# Tuning a minibinder against a Sphingobacterium DUF6706 protein

The starting design is a 93-residue minibinder with four helices, set against a DUF6706 family protein from Sphingobacterium. Every structure and binding effect described here is computed rather than measured.

Target, possibly one domain of the protein: MIIREALKAKVSIPAKQNTIDLILTENGLVPENEYNPADETARRNMDLSQAGLILWICTNPKSVKELDYQITQQDITDLLNLRAGILRRWGVNDEFADEGPTIEIISELW

Starting binder: SKKERQEAFKNELKRMVREALEKYPDQEKEIQRFVKLMVLFGKYILRFIEDKKERRKRIKQNAEWMKQIAKRQGLTDLFPIVDVFEKGLLELN

Folding the sequences together gives this model.
Amino acid sequence: MIIREALKAKVSIPAKQNTIDLILTENGLVPENEYNPADETARRNMDLSQAGLILWICTNPKSVKELDYQITQQDITDLLNLRAGILRRWGVNDEFADEGPTIEIISELW
Amino acid sequence: SKKERQEAFKNELKRMVREALEKYPDQEKEIQRFVKLMVLFGKYILRFIEDKKERRKRIKQNAEWMKQIAKRQGLTDLFPIVDVFEKGLLELN
């Protein structure tokens, strides 16, 4: 399975191919190459690409709506929790973790 | 200064959120989740979108998206919070 199709299979929400290819490239993967999940580096970069695509979907609702898909608030929460788990697996800091009191999150603006 | 105006904006937003939580105690979890999502999207826009024209576009799109969520979740009384948030981000981004 090529890397582009592997990432698409990990996220059930549609995204444009240019977005998928950009995210993969930013994470050191070539979309047309064969995906080797036995390679830890390839697996890490694929997981981080999935985390990046999740964030893109959650922050670009117009693009997702244009593909005839509606995302609920609960869907966004579930997606961001999934992303948090992926980042935790690889020891990567999650700026969008759902932590702390709601009022204090306002202080994090800027 | 811009930093002082940013802090005043944050304090105003905090005040509005506190008032909403007090007014609708039976919707506390829903309001908290809504505000967290709104602020997290704003944080993304301010930190990861470098082009000011694109940031302004995304701030407006976020406000529209948050109002659609509020309508579907029965939280339309939060529209003023979304409006204040949008105006503050547009002015201070």

The binder's first two helices hold the target's C-terminal stretch, including Ile103, Ile106 and Trp110. Helix 2 also runs past the target's acidic Glu95, Asp98 and Glu108 and reaches a patch around its Leu55, Thr59 and Phe96. Helix 3 sits beside target Pro61, while helix 4 meets the very end of the target chain.

Each round mutates the baseline, meaning the best binder so far.

Round 1. Glu30Ser in helix 2 and Gln68Glu in helix 3 replace residues with no lasting target contact. The variant is predicted to bind about as tightly as the baseline, so neither mutation is kept. Ser30 only grazes target Gln73, and Glu68 only grazes target Lys65, which suggests that both lie too far out to matter much.

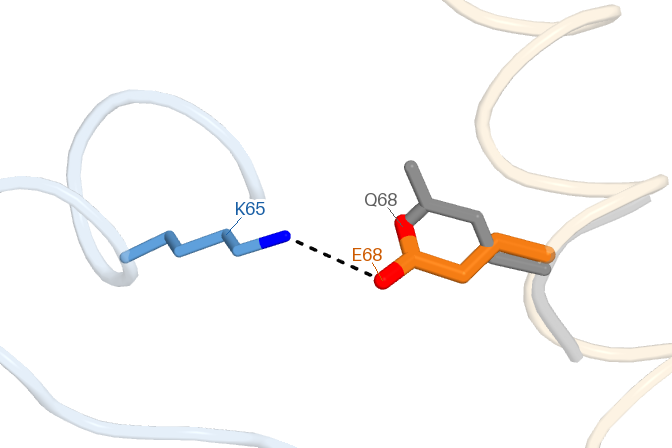
Gln68Glu beside target Lys65, with the old side chain in gray, the new one in orange and the target in blue. In every panel, a dashed line is a polar contact in that particular model; the text follows the consensus of the predictions, so the two can differ.

Round 2. Arg33Glu and Lys36Arg both fall in helix 2. Arg33 rests on target Gln73, while Lys36 forms a salt bridge with target Asp98 and touches Thr102 and Ile105. For this pair, the model expects binding to rise, and both join the baseline. Glu33 hydrogen-bonds to Gln73 through its own backbone. Arg36 keeps the lysine's contacts and adds hydrogen bonds to target Thr102 and the Gly100 backbone. Arginine's broad, donor-rich tip plausibly suits this loop, though the credit cannot be divided between the mutations.

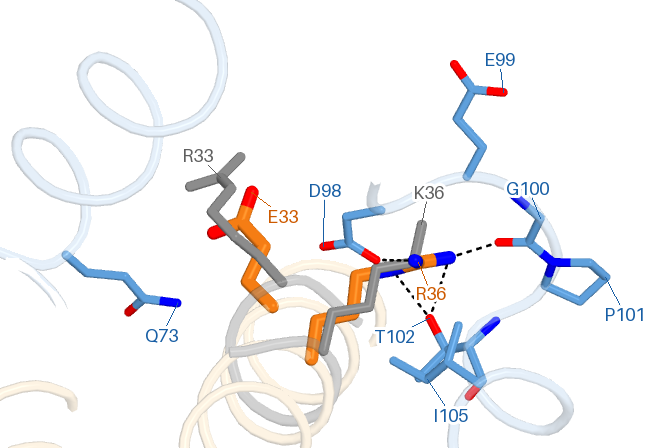
Lys36Arg and Arg33Glu with target Gln73, Asp98, Gly100, Thr102 and Ile105.

Round 3. Lys43Ile changes a helix 2 lysine that forms a salt bridge with target Glu108 and hydrogen-bonds to the Glu95 backbone. Versus the baseline, this variant is predicted to be a much weaker binder, and it is dropped. Ile43 nestles among target Phe96, Ile105, Glu108 and Leu109, but the polar links are gone. Extra hydrophobic contact apparently cannot replace a positive charge in these acidic surroundings.

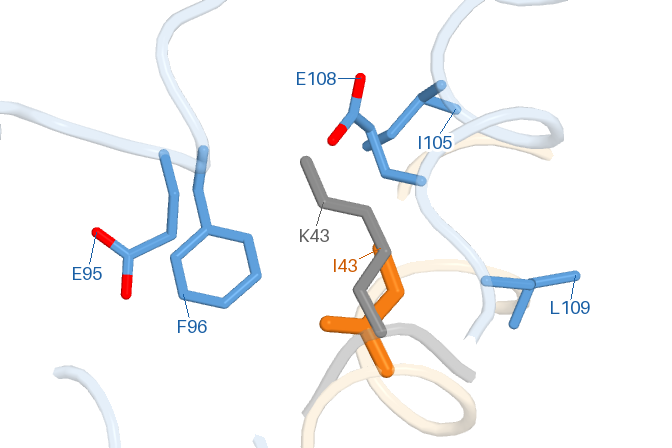
Lys43Ile among target Glu95, Phe96, Ile105, Glu108 and Leu109.

Round 4. Gln32Phe puts an aromatic ring where a helix 2 glutamine leans on target Thr102. The predicted outcome is a loss of binding, so the baseline stands. Phe32 touches target Pro101 as well as Thr102, but the binder's Arg36 loses its hydrogen bonds to target Gly100 and Thr102. The ring may be disturbing its neighbor one helical turn away.

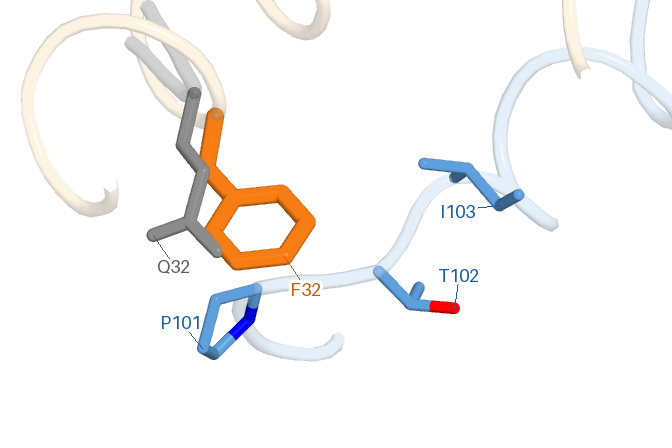
Gln32Phe next to target Pro101, Thr102 and Ile103.

Round 5. Gln32Asp gives that same position, against target Thr102, a short acidic side chain. It appears strongly beneficial to predicted binding and is carried forward. Asp32 keeps the contact and adds a hydrogen bond to Thr102. The binder's Val17 and Val35 also gain contact with target Ile106, and Val35 with target Ile105. A compact hydrogen-bond acceptor probably suits the start of this target helix and lets the nearby hydrophobic surfaces settle together.

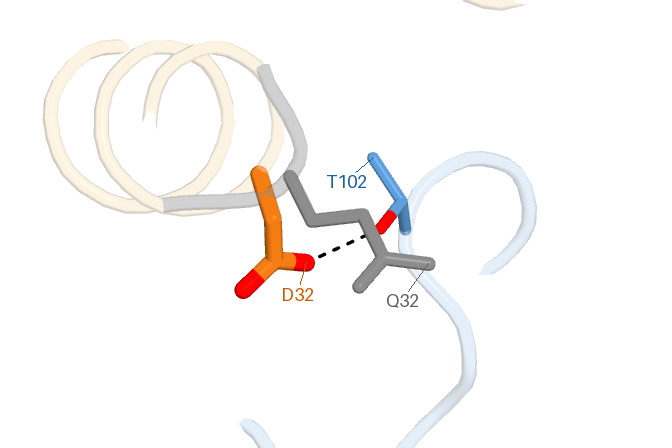
Gln32Asp next to target Thr102.

Round 6. Lys43Asn puts a short, neutral amide in helix 2. In the current baseline, the lysine pairs with target Asp98 and Glu108, touches Phe96 and bonds to the Glu95 backbone. The model's call is much worse binding, and Lys43 stays. Asn43 hydrogen-bonds to the target's Glu108 backbone and touches Leu109, but forms no salt bridge. Taken with the isoleucine result, this suggests that the site needs lysine's reach and charge.

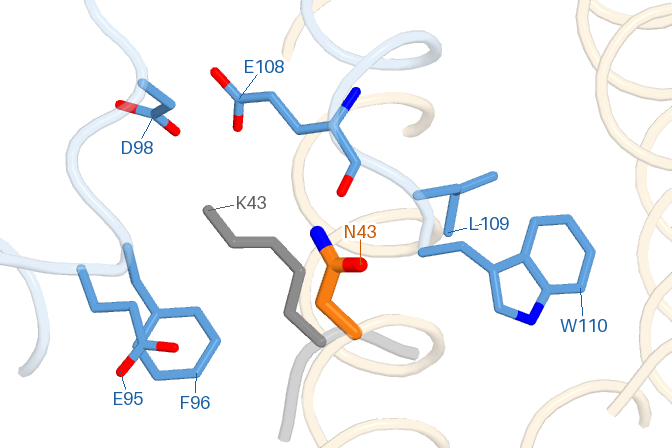
Lys43Asn with target Glu95, Phe96, Asp98, Glu108 and Leu109.

Round 7. Phe41Gln in helix 2 comes with Trp65Phe in helix 3. Phe41 covers target Thr59 and Pro61, and Trp65 lies along target Pro61, Lys62 and Lys65. This variant is predicted to bind far more loosely and is set aside. Gln41 still touches Thr59 and bonds to the target's Cys58 backbone, but leaves Pro61. Phe65 keeps Pro61 while trading the lysines for target Ile71 and Ile76. Reduced aromatic cover around the proline is a likely cost, though either mutation could be responsible.

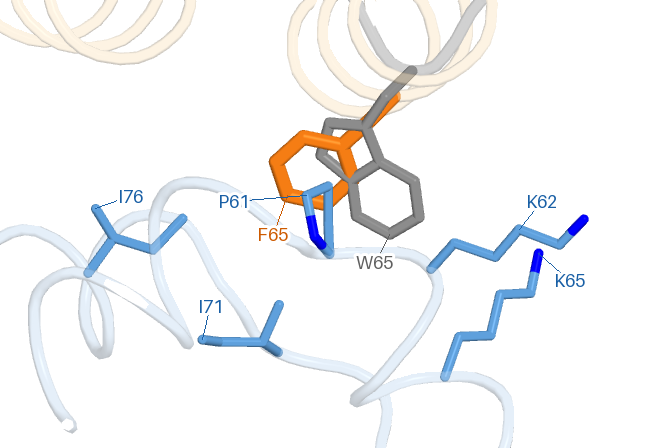
Trp65Phe among target Pro61, Lys62, Lys65, Ile71 and Ile76.

Round 8. Arg58His alters a helix 3 residue that hydrogen-bonds to the backbone of target Thr59. Here the model expects binding to rise, and His58 enters the baseline. It bonds to target Asn60 instead, while farther off the binder's Lys10 and Leu92 gain hydrogen bonds to target Leu109 and Trp110, respectively. The shorter histidine may fit this loop more comfortably, although the distant shifts could also contribute.

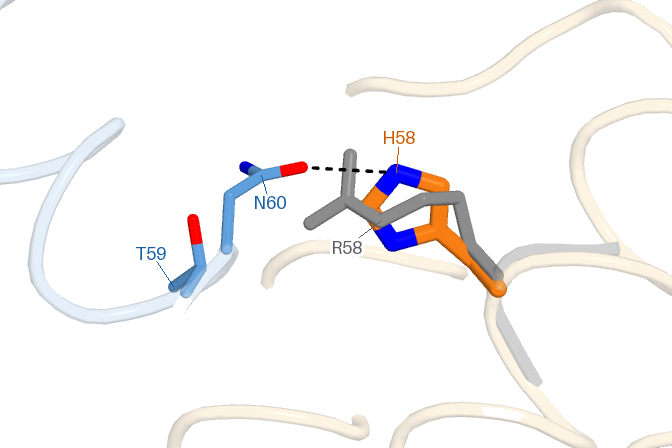
Arg58His beside target Thr59 and Asn60.

Round 9. Met38Arg and Leu40Phe change helix 2, where Met38 skims target Ile106 and Leu40 sits among target Cys58, Thr59, Leu80 and Phe96. Against the baseline, the variant is modelled as a much weaker binder and is discarded. Arg38 finds no stable partner on the target, Phe40 swaps Cys58 for target Leu55, and the binder's Lys10 loses its bonds to the target backbone. Either an unpaired charge or a ring too large for the hollow could explain the loss.

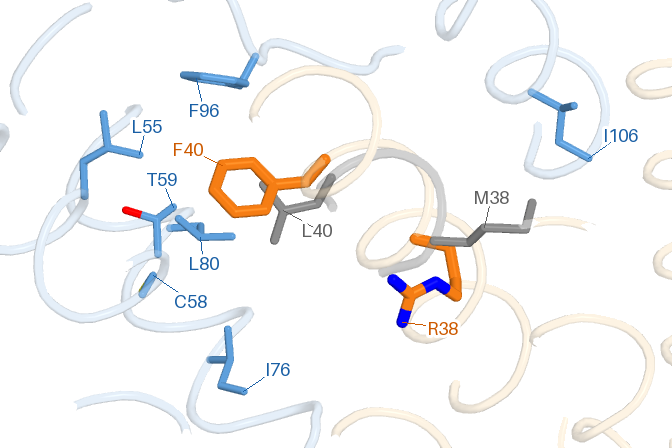
Leu40Phe and Met38Arg with target Leu55, Cys58, Thr59, Leu80, Phe96 and Ile106.

Round 10. Arg36Leu and Leu37Ala replace neighbors in helix 2. Arg36 bonds to the backbone of target Asp98 and Gly100 and lies against Ile105, while Leu37 brushes target Gln73 and Ile76. The computed outcome is a large loss of binding, so neither is kept. Leu36 touches only target Leu80, and Ala37 makes no consistent contact. Losing arginine's hold on the loop is a likely cause, but this round does not isolate it.

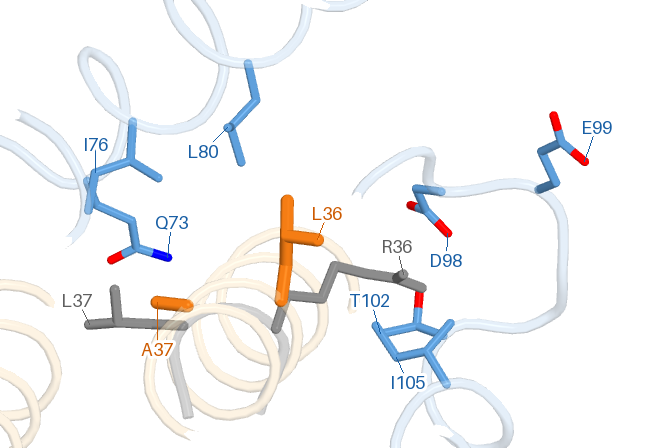
Arg36Leu and Leu37Ala with target Gln73, Ile76, Leu80, Asp98 and Ile105.

Round 11. Phe48Lys replaces a ring late in helix 2 that rests on target Leu55 and Phe96. The mutation appears inconsequential for predicted binding, and the baseline is unchanged. Lys48 loses Leu55 but still touches Phe96. Its long carbon chain may supply as much packing as this position needs.

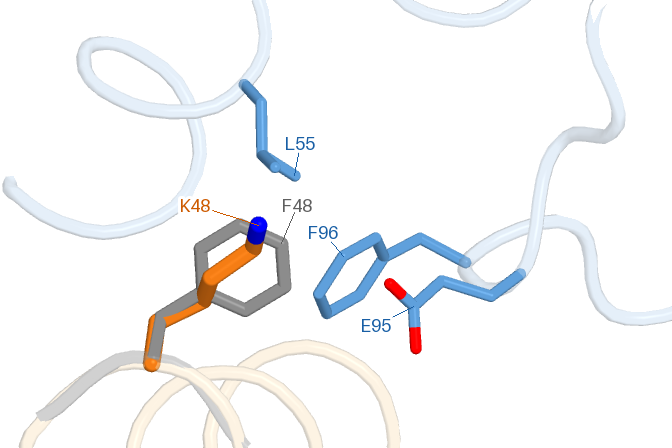
Phe48Lys near target Leu55, Glu95 and Phe96.

Round 12. Leu13Ala in helix 1 is paired with Leu37Gln in helix 2. Leu13 presses on target Ile106, and Leu37 lightly touches target Gln73 and Ile76. The model calls this one worse, and both leucines stay. Gln37 bonds to the target's Cys58 backbone, while Ala13 contacts target Trp110 instead of Ile106. The binder's Lys10 also loses Ile106 and its bonds to the target backbone. A loosened helix 1 is plausible, though Gln37 may share the blame.

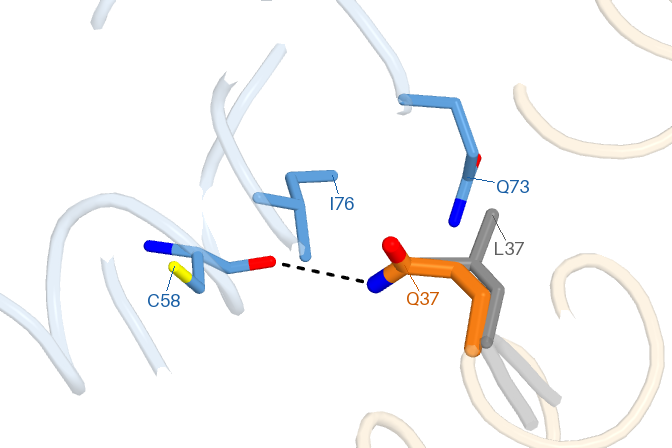
Leu37Gln near target Cys58, Gln73 and Ile76.

Round 13. Leu89Phe enlarges a helix 4 residue that only just reaches target Trp110. The variant is predicted to bind more loosely and is not kept. Phe89 does settle against Trp110, but the binder's Lys10 and Val39 lose target Ile106, and its Lys14 no longer rests on target Ser107. The larger ring may nudge the target's tail out of position.

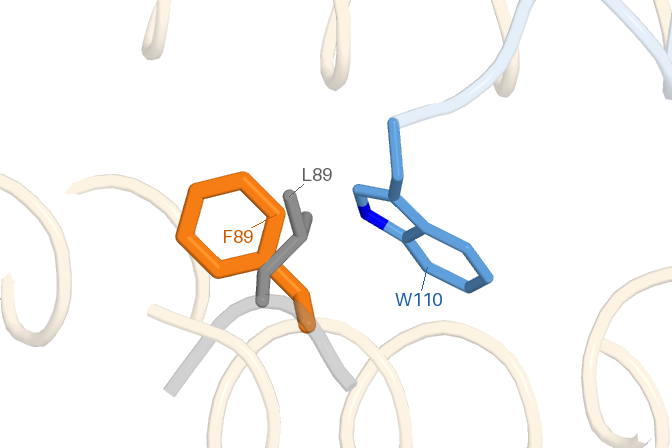
Leu89Phe beside target Trp110.

Round 14. Arg47Leu replaces a helix 2 arginine that forms a salt bridge with target Glu95 and bonds to the Glu108 backbone. The model expects binding to hold, and the baseline keeps Arg47. Leu47 gives up those polar links and lies against target Phe96. Either the links contribute little or the new packing offsets their loss.

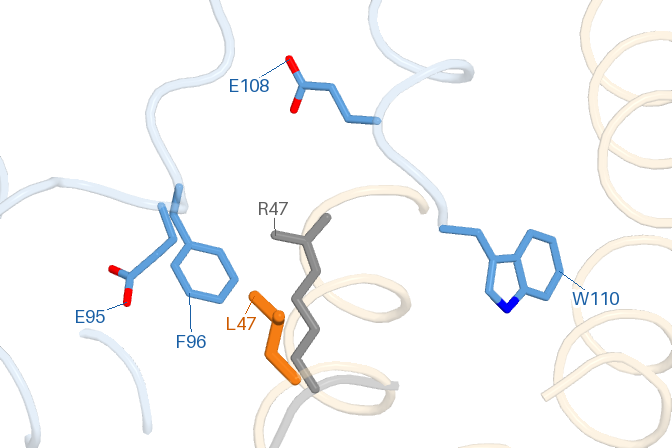
Arg47Leu with target Glu95, Phe96, Glu108 and Trp110.

Round 15. Phe41Asn changes the helix 2 ring that covers target Thr59 and Pro61. Versus the baseline, this is expected to be a far weaker binder, so Phe41 remains. Asn41 keeps Thr59 but loses Pro61, just as glutamine did. With no second mutation involved, the result points to a need for a large nonpolar surface here.

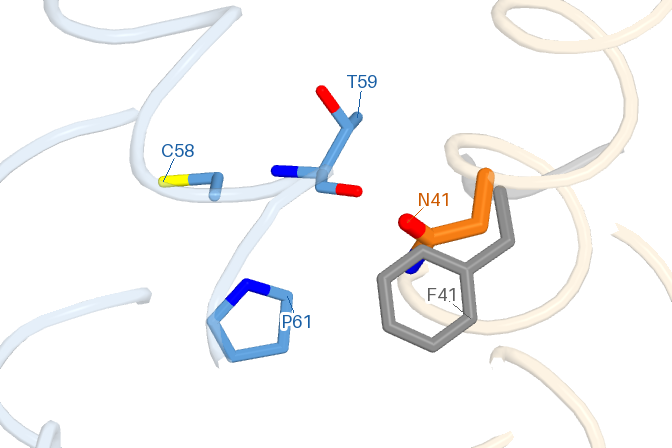
Phe41Asn beside target Cys58, Thr59 and Pro61.

Round 16. Arg47Tyr returns to the helix 2 arginine linked to target Glu95 and Glu108. The predicted outcome is no real change in binding, and the mutation is not adopted. Tyr47 hydrogen-bonds to the backbone of target Trp110 instead. Since arginine, leucine and tyrosine all fare alike, this position's salt bridge seems dispensable.

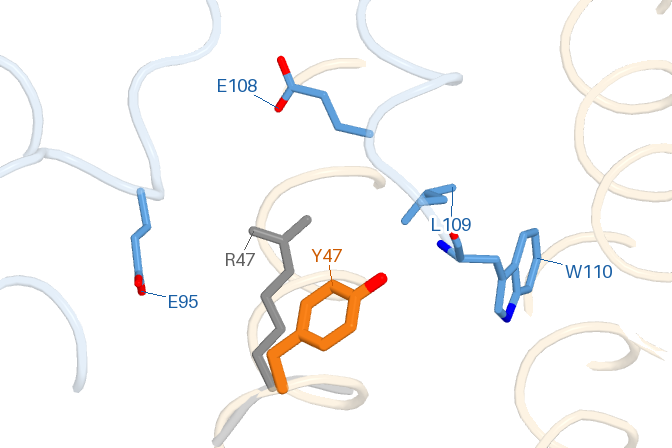
Arg47Tyr with target Glu95, Glu108, Leu109 and Trp110.

Round 17. Arg36Trp replaces the helix 2 arginine that bonds to the backbone of target Asp98 and Gly100 and touches Ile105. It appears highly detrimental to predicted binding and is rejected. Trp36 contacts target Leu80, Asp98 and Ile105 but makes none of those hydrogen bonds, and the binder's Tyr44 loses target Phe96. Hydrophobic bulk seems a poor substitute for a flexible, positively charged donor at this loop.

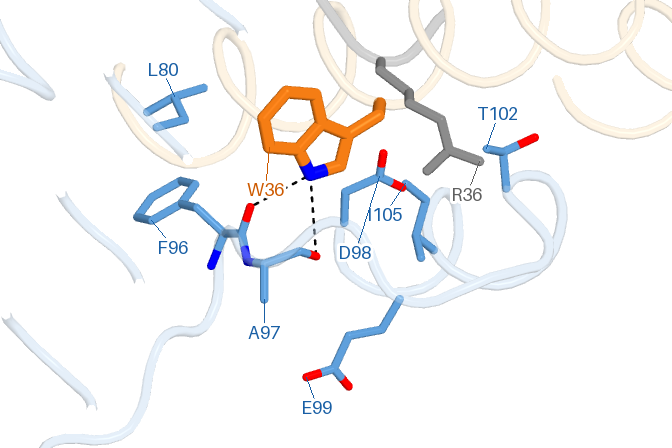
Arg36Trp among target Leu80, Phe96, Asp98, Thr102 and Ile105.

The best design overall is the baseline set in round 8, carrying Gln32Asp, Arg33Glu, Lys36Arg and Arg58His. It is predicted to bind far better than the starting design, and its interface is modelled with confidence.

Final binder: SKKERQEAFKNELKRMVREALEKYPDQEKEIDEFVRLMVLFGKYILRFIEDKKERRKHIKQNAEWMKQIAKRQGLTDLFPIVDVFEKGLLELN

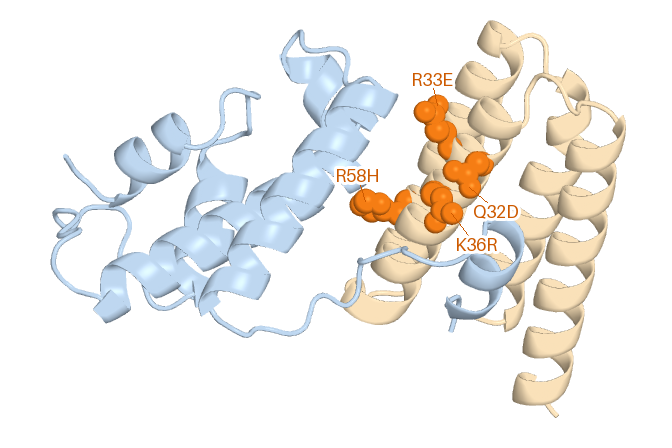
The final complex, with the target in pale blue, the binder in pale orange and the side chains changed by Gln32Asp, Arg33Glu, Lys36Arg and Arg58His as orange spheres.

So what does this target want from a binder? The predictions favor a helix 2 with well-placed polar side chains: a short acceptor, Asp32, for target Thr102; Arg36 for the backbone of the target's Asp98 to Gly100 loop; and a long, positive Lys43 for target Glu108. The binder's Glu33 accompanies these, though its own contribution is untested. On helix 3, His58 facing target Asn60 is preferred to arginine.

They also favor a large nonpolar side chain, Phe41, over target Thr59 and Pro61. Paired mutations give less certain support for keeping the binder's Leu13, Met38, Leu40 and Trp65. Binder positions 30, 47, 48 and 68 tolerate the substitutions tried.

The predictions argue against neutral replacements at binder positions 36 and 43, polar amides at 41, and bulky rings at 32 and 89. Several of these make new contacts while existing ones disappear, so each mutation is best judged by what happens across the whole interface.